Student: The target is bacterial 7,8-dihydroneopterin aldolase: MDKIFIRELALRCIIGIYPEERREKQDIVINVEMHVDLRKAGRSDDLNDTVDYKSIKKAILKLVENSGFQLIESLAEKIADIALANEKVQQVVVTIDKPGALRFAKASAVEITRKRS

The starting binder is a nanobody: EVQLVESGGGLVEAGGSLRLSCVASGLISRLSVMAWFRQVPGQEREFVSHILVLVDLTYYADSVKGRFTISRDNAKNAMYLQMNELKPDDTAVYYCAAQTGSSYRYTGYEGYDFWGQGTQVTVSS

Structure prediction before any mutation:
């Protein structure tokens, strides 16, 4: 299956359960991997035949800027919802890195895979 | 339980406009997607448009794209469908629908848990 990526989307948001996390935004890095058949769009050169990644990225930005999730898993679920709302997207892999969240580790991270059933 | 109430249907000449409204009430906090469907007698309900409640991301059926606009008013728990450049083929009963769903079925009527009563739209030639 062909893929479309939104890579290394670096954002700041309220995320986590600790009091300092509820008060101050933290850096996160989001990767979105959308599984889409690109053959038609590649042959037609027609924007209507592909996924509008700009709209998807914009929706992710709106979600994150207004968010206050406790769990990065919950944020990842909502990002998957955004991607799969486009009928052309058959499956999505969402990765969220929370740098500096764990002592002695570069980041804690969640990766989820969701597909249209 | 969620309740959906449509309004705004009626008779309009081809080329005209109508605005449909849908007000949601009850246990609405878990609604993730709201949608408009339409139905001609003897046919299955046809997807028209949907909107993701949390981010207002919108999608349209090809037959209405560029002519119809879905929107929401979060404070009123309301969804709207602005229908411009109406054609006789747009004649149908229009239904408001909503889901809490994780099925990722946004354009199929089977993916929606809650439905309004419908409002008739008739477009004369």
């Amino acid at each position: 299956m062909d893929k479309i990526f939104i890579r290394e989307l670096a954002l700041r948001c309220i995320i986590g359960i600790y009091p300092e996390e509820r008060r101050e935004k933290q850096d996160i890095v989001i990767n979105v991997e959308m599984h889409v058949d690109l053959r038609k769009a590649g042959r037609s050169d027609d924007l209507n035949d592909t996924v509008d990644y700009k709209s998807i990225k914009k929706a992710i930005l709106k979600l994150v800027e207004n968010s206050g999730f406790q769990l990065i898993e919950s944020l990842a679920e909502k990002i998957a919802d955004i991607a799969l709302a486009n009928e052309k997207v058959q499956q999505v892999v969402v990765t969220i890195d929370k740098p500096g969240a764990l002592r002695f580790a570069k980041a804690s991270a969640v990766e989820i895979t969701r597909k249209r059933s | 339980e969620v309740q959906l109430v449509e309004s705004g249907g009626g008779l309009v000449e081809a080329g005209g406009s109508l605005r449909l409204s849908c007000v949601a009430s009850g246990l609405i906090s878990r609604l993730s997607v709201m949608a408009w469907f339409r139905q001609v007698p003897g046919q299955e309900r046809e997807f028209v448009s949907h909107i993701l409640v949390l981010v207002d991301l919108t999608y349209y059926a090809d037959s209405v794209k560029g002519r119809f606009t879905i929107s929401r008013d979060n404070a009123k728990n309301a969804m709207y469908l602005q229908m411009n450049e109406l054609k006789p083929d747009d004649t149908a009963v229009y239904y408001c629908a909503a889901q809490t769903g994780s099925s990722y079925r946004y354009t199929g009527y089977e993916g929606y848990d809650f439905w309004g009563q419908g409002t008739q739209v008739t477009v004369s030639s």

Where do they meet?

Tutor: On a largely helical surface of the target, where nonpolar Ala59, Leu63, Ile82, Leu84 and Ala85 lie among charged Lys62, Asp81 and Glu87, beside the tail from Arg114 to Ser117. Numbering runs sequentially along each chain, without an antibody scheme. All structures and binding effects here are computed, and would need experiments to confirm them.

Student: The starting design is our baseline. Its CDR2 Asp56 forms a salt bridge with target Lys62, and its CDR3 Ser103 has a backbone hydrogen bond with target Ser117. Does Asp56→Tyr/Ser103→Asp bind less or more avidly?

Tutor: Much less avidly, by prediction, with no reliable docking. Losing the charge pair may contribute, but the two mutations cannot be judged separately.

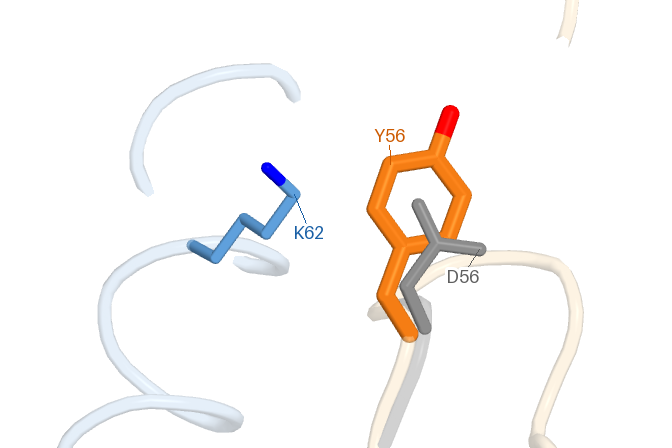
Asp56→Tyr beside target Lys62, with the old side chain gray, the new one orange and the target blue. Dashes in these pictures mark polar contacts in a single prediction; only those that persist from model to model count as bonds in the text.

Student: CDR3 Arg105 hydrogen-bonds to the backbone of target Ser117. Is Arg105→Pro bad news?

Tutor: Yes, predicted binding falls. Proline only grazes target Arg116. Binder Tyr104 gains a hydrogen bond to target Asp81, but contacts with target Lys62, Leu63 and Arg114 are lost. Proline cannot donate a hydrogen bond and may also bend the loop.

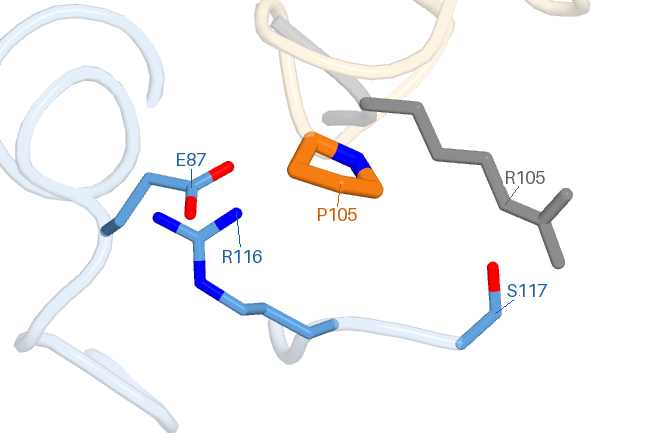
Arg105→Pro near target Glu87, Arg116 and Ser117.

Student: In CDR3, Tyr106 rests on target Leu84 and Ala85, while Gly108 has no lasting contact. Say we introduce Tyr106→Phe/Gly108→Gln. Gain, loss or no real change?

Tutor: A predicted gain, making this the baseline. Phe106 keeps both partners and Gln108 finds none, while binder Val55 loses its backbone hydrogen bond with target Lys62. Removing the hydroxyl may suit the nonpolar patch, or replacing glycine may steady the loop.

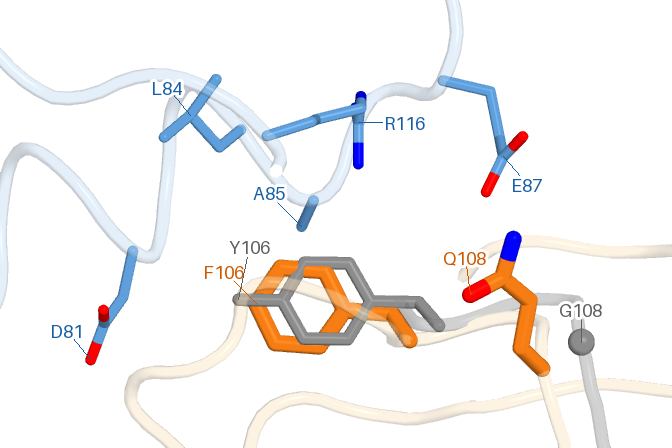
Tyr106→Phe/Gly108→Gln near target Leu84, Ala85 and Glu87.

Student: CDR3 Tyr104 lies against target Asp81, Leu84 and Arg114, with a backbone hydrogen bond to Arg116. Is Tyr104→Trp a downgrade?

Tutor: Yes, a computed downgrade. Tryptophan keeps those contacts and adds a hydrogen bond to Asp81, but binder Leu57 leaves target Ala59, and binder Thr107 loses its bond to target Glu87. The larger ring may shift how the nanobody sits.

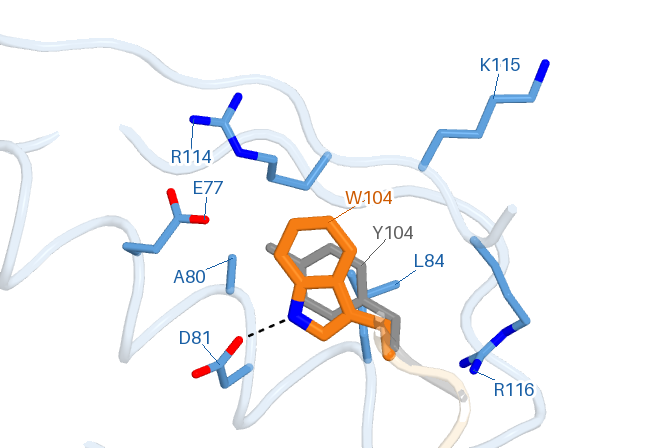
Tyr104→Trp among target Asp81, Leu84, Arg114 and Arg116.

Student: CDR2 Tyr59 covers target Ala85 and Asn86, and CDR3 Thr107 touches and hydrogen-bonds to target Glu87. Does Tyr59→Lys/Thr107→Phe strengthen binding?

Tutor: No, modelled binding is far weaker, and no convincing complex emerges. Giving up both a packing ring and a hydrogen-bonding hydroxyl probably costs too much.

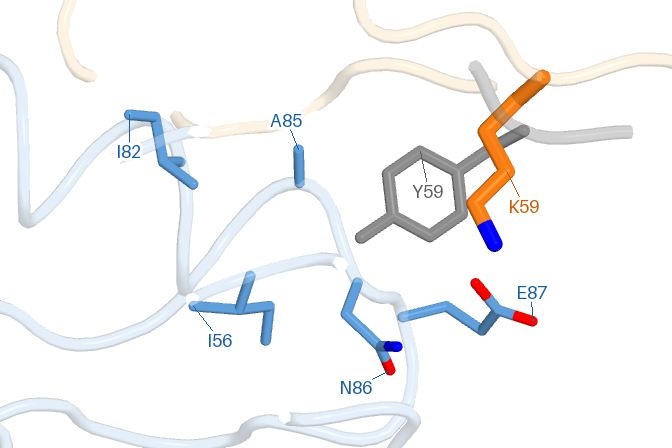
Tyr59→Lys near target Ala85, Asn86 and Glu87.

Student: Binder Tyr59 therefore stays on target Ala85 and Asn86, while binder Ser103 now just brushes target Ser117. Does Tyr59→Met/Ser103→Tyr bind less or more avidly?

Tutor: Far less avidly in the prediction, again without a dependable placement. The lost ring at 59 or the added bulk at 103 could be responsible.

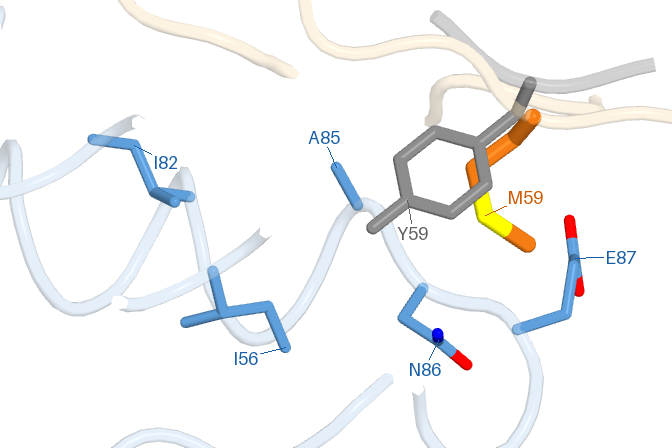
Tyr59→Met near target Ile82, Ala85 and Asn86.

Student: Ser32 in CDR1 makes no consistent contact with the target. Is Ser32→Arg bad news?

Tutor: No, very good news: predicted binding improves greatly, and this becomes the baseline. Arg32 forms a salt bridge with target Asp81, apparently reaching a charge that serine cannot. Binder His50 and Leu52 also gain packing against target Ala85 and Asp81 respectively, and binder Val55 recovers its backbone bond with target Lys62.

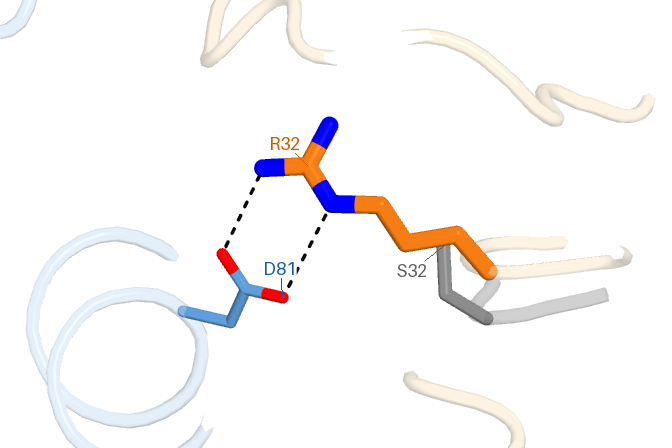
Ser32→Arg beside target Asp81.

Student: In CDR2, Leu52 touches target Asp81, Ile82 and Ala85, while Val55 meets target Leu63 and Ile82 besides making that backbone bond. With Leu52→Asp/Val55→Phe, is there a gain, a loss or no real change?

Tutor: A large predicted loss, with no trustworthy binding arrangement. Aspartate would put a negative charge beside target Asp81 and a nonpolar surface, and phenylalanine may be too bulky. Either could suffice.

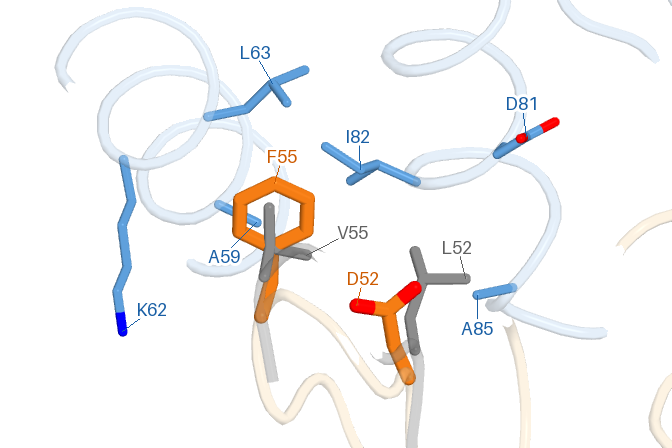
Leu52→Asp/Val55→Phe near target Leu63, Asp81, Ile82 and Ala85.

Student: Take the same Leu52 with those contacts, and binder Asp56, paired with target Lys62. Is Leu52→Ile/Asp56→Glu a downgrade?

Tutor: Yes, as modelled. Glu56 preserves the salt bridge, but Ile52 retains only target Ala85. Branching closer to the backbone may spoil the fit against Asp81 and Ile82, though the longer acid could also carry a cost.

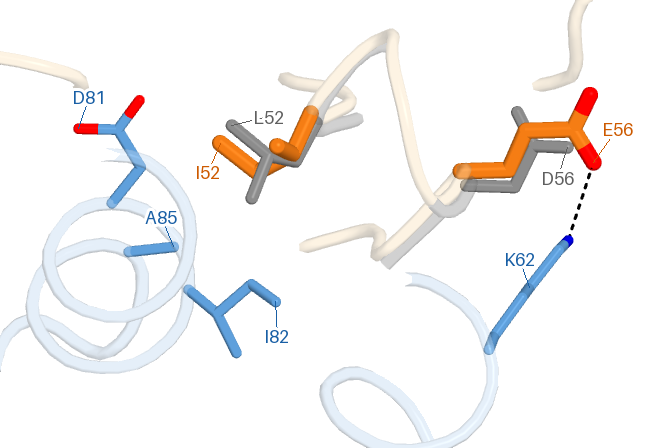
Leu52→Ile/Asp56→Glu near target Lys62, Asp81, Ile82 and Ala85.

Student: Binder Val55 engages target Lys62, Leu63 and Ile82, and binder Phe106 covers target Leu84 and Ala85. Does Val55→Ala/Phe106→Met strengthen binding?

Tutor: No, it is expected to weaken sharply. Ala55 keeps only Ile82, and Met106 only Ala85. Binder Asp56 gains packing against target Lys62, but binder His50, Leu54 and Tyr104 each lose a contact. Thinning both nonpolar patches seems to loosen the wider interface.

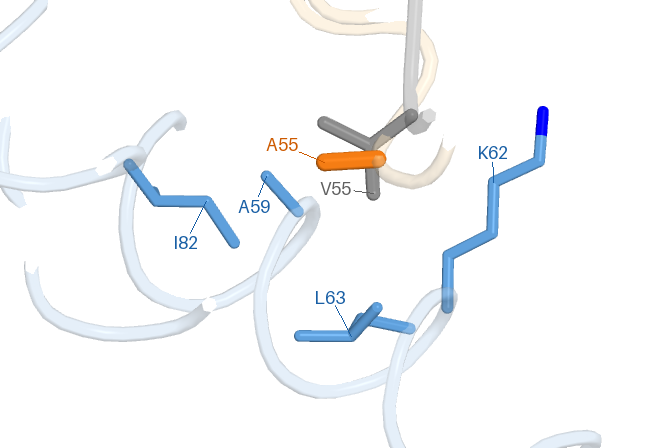
Val55→Ala near target Ala59, Lys62, Leu63 and Ile82.

Student: Returning to binder Tyr59, on target Ala85 and Asn86, does Tyr59→His bind less or more avidly?

Tutor: About equally, by prediction, so the baseline keeps tyrosine. Histidine touches the same residues, suggesting that another flat ring can do the job.

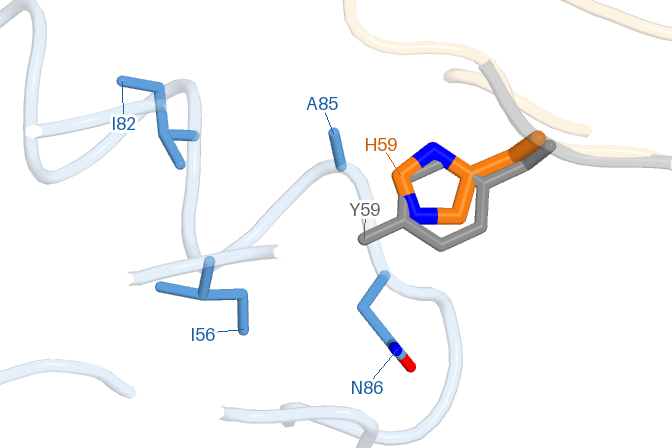
Tyr59→His near target Ile56, Ile82, Ala85 and Asn86.

Student: CDR2 Leu57 nestles against target Ala59 and Ile82. Is Leu57→Val bad news?

Tutor: Yes, computed binding drops. Valine merely skims target Ala59 and Ala85, probably because it is too short. Binder Tyr59 also trades target Ala85 and Asn86 for Glu87, and binder Val55 loses its backbone bond.

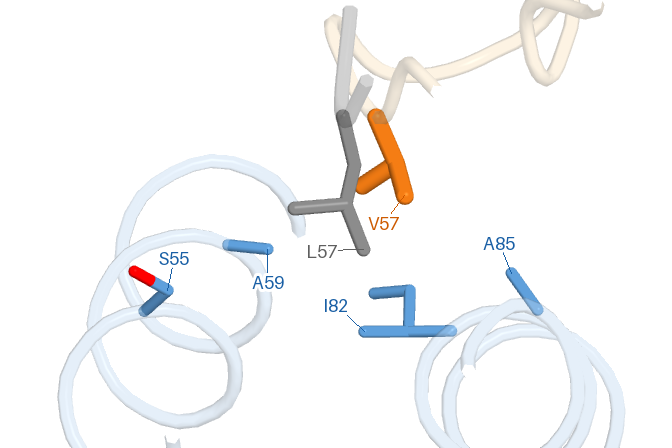
Leu57→Val near target Ser55, Ala59, Ile82 and Ala85.

Student: CDR3 Ser102 has no regular partner on the target. Say we introduce Ser102→Thr. Gain, loss or no real change?

Tutor: No real change is predicted, and serine stays. Threonine finds no partner either, so its extra methyl presumably matters little.

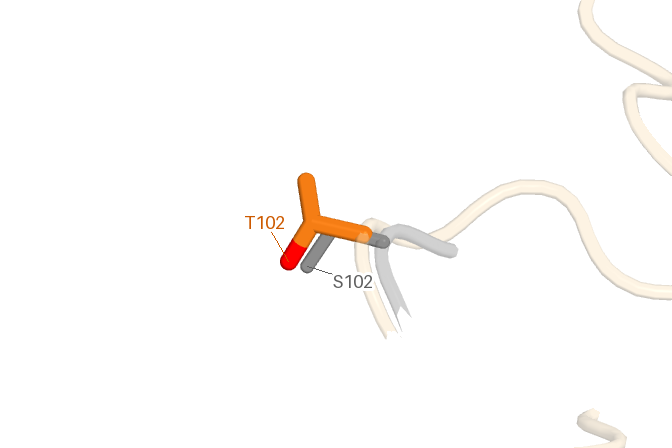
Ser102→Thr, with no target residue close enough to draw.

Student: Binder Arg32 makes the salt bridge with target Asp81. Should Arg32→Lys count as a downgrade?

Tutor: Yes, a predicted one. Lysine keeps the bridge, so the contacts alone don't explain it. Arginine's longer reach and broad guanidinium group may pair better with the carboxylate.

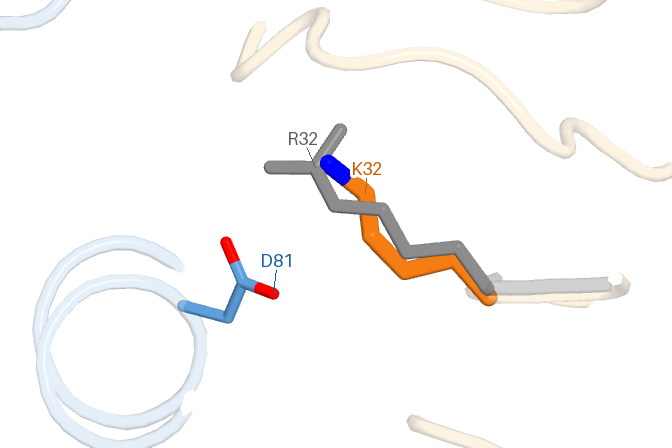
Arg32→Lys beside target Asp81.

Student: CDR2 Leu54 leans on target Leu63 and Lys78, while CDR3 Tyr109 has no stable contact. Does Leu54→Ile/Tyr109→Pro strengthen binding?

Tutor: Yes, modelled binding strengthens, and both mutations enter the baseline. Ile54 keeps the same partners and Pro109 has none. Target Lys62 gains packing from binder Val55 but loses its salt bridge with binder Asp56. A snugger CDR2 or a stiffer CDR3 could explain the gain, but neither mutation is tested alone.

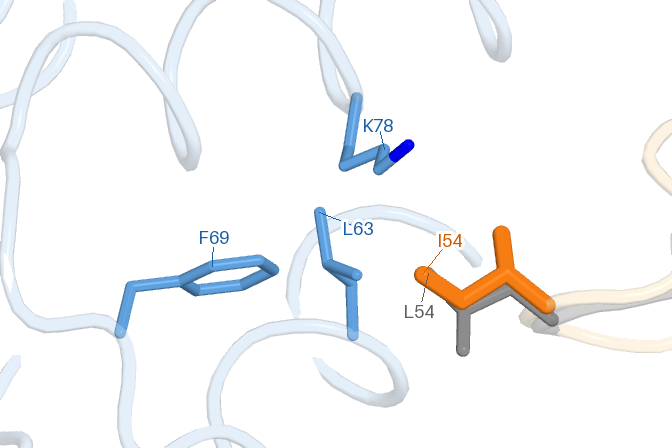
Leu54→Ile near target Leu63, Phe69 and Lys78.

Student: Binder Arg32 pairs with target Asp81, and binder Tyr104 contacts target Asp81, Leu84, Arg114 and Arg116. Does Arg32→Pro/Tyr104→Trp bind less or more avidly?

Tutor: Far less avidly, as computed, with no credible docked structure. Proline cannot make the salt bridge and may distort CDR1, while tryptophan is already unfavorable by itself.

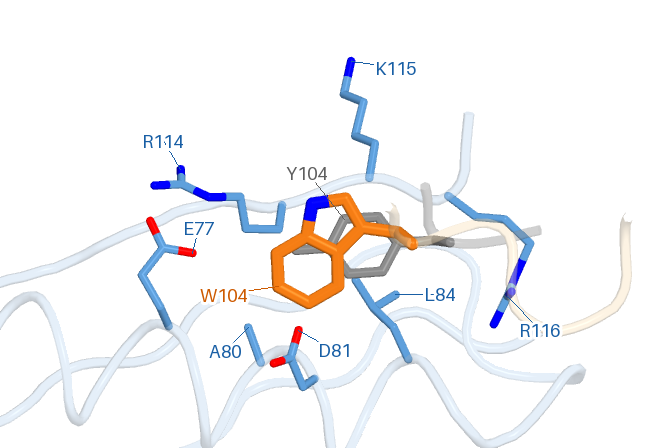
Tyr104→Trp near target Asp81, Leu84, Arg114 and Arg116.

Student: CDR1 Leu31 doesn't consistently touch the target. Is Leu31→Ile bad news?

Tutor: Neither good nor bad in the prediction, so leucine remains. Isoleucine is similarly unengaged, which probably explains the tolerance.

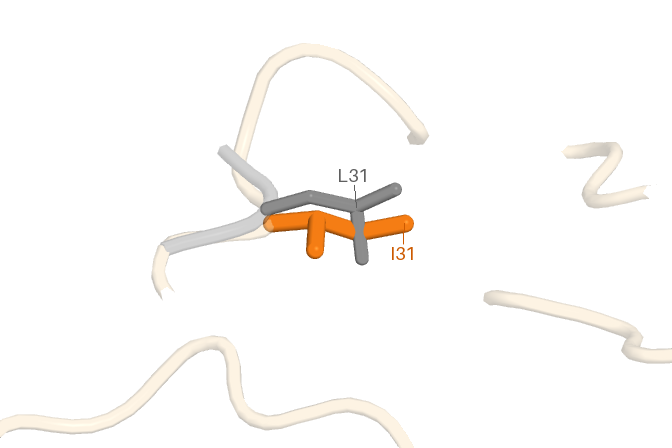
Leu31→Ile, with no target residue near enough to show.

Student: And is Tyr59→Leu, replacing the binder's ring on target Ala85 and Asn86, a downgrade?

Tutor: Yes, this mutant is predicted to bind more weakly. Leucine makes only glancing contact with target Ala85 and Glu87, and binder Ile54 loses target Lys78. Since histidine is tolerated, flat shape seems to matter more here than hydrophobicity.

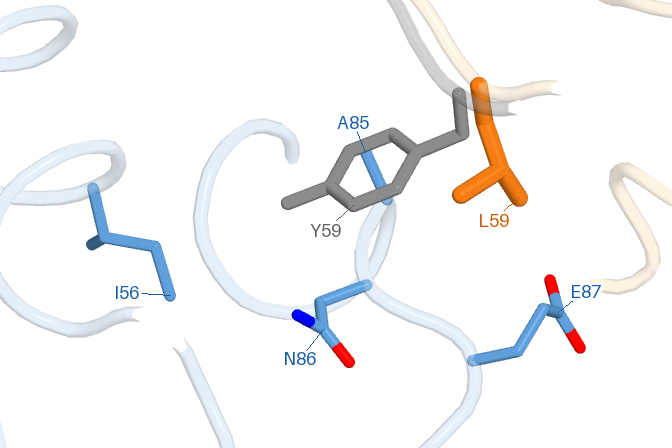
Tyr59→Leu near target Ile56, Ala85, Asn86 and Glu87.

Student: Which design comes out best overall?

Tutor: The one carrying Ser32→Arg/Leu54→Ile/Tyr106→Phe/Gly108→Gln/Tyr109→Pro. It has a confidently modelled interface and is predicted to bind far better than the start: EVQLVESGGGLVEAGGSLRLSCVASGLISRLRVMAWFRQVPGQEREFVSHILVIVDLTYYADSVKGRFTISRDNAKNAMYLQMNELKPDDTAVYYCAAQTGSSYRFTQPEGYDFWGQGTQVTVSS

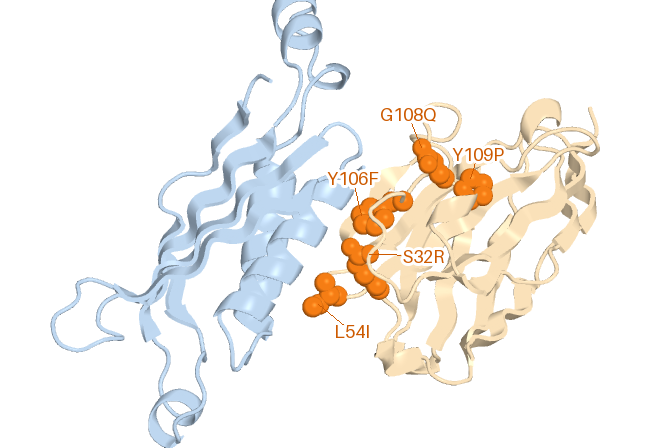
The final complex, with the target pale blue, the binder pale orange and the mutated side chains as orange spheres.

Student: So what does this target want from a binder?

Tutor: The predictions favor closely fitted nonpolar packing, supported by arginine at binder position 32 opposite target Asp81. That arginine is the clearest single gain, and lysine doesn't match it.

In CDR2, they favor aliphatic Leu52, Ile54, Val55 and Leu57 across the target surface around Leu63 and Ile82, with a flat ring, tyrosine or histidine, at binder position 59. In CDR3, they favor Tyr104 between target Asp81 and the tail, Phe106 on target Leu84 and Ala85, and Thr107 hydrogen-bonding to target Glu87. The evidence for binder positions 52, 54, 55, 106 and 107 comes only from paired mutations, so those preferences are less certain.

They argue against shortening binder Leu57, or placing leucine at 59, tryptophan at 104 or proline at 105, and probably against an acid at 52. Conservative mutations at binder positions 31 and 102 matter little, whereas at the interface even a similar side chain can lower predicted affinity.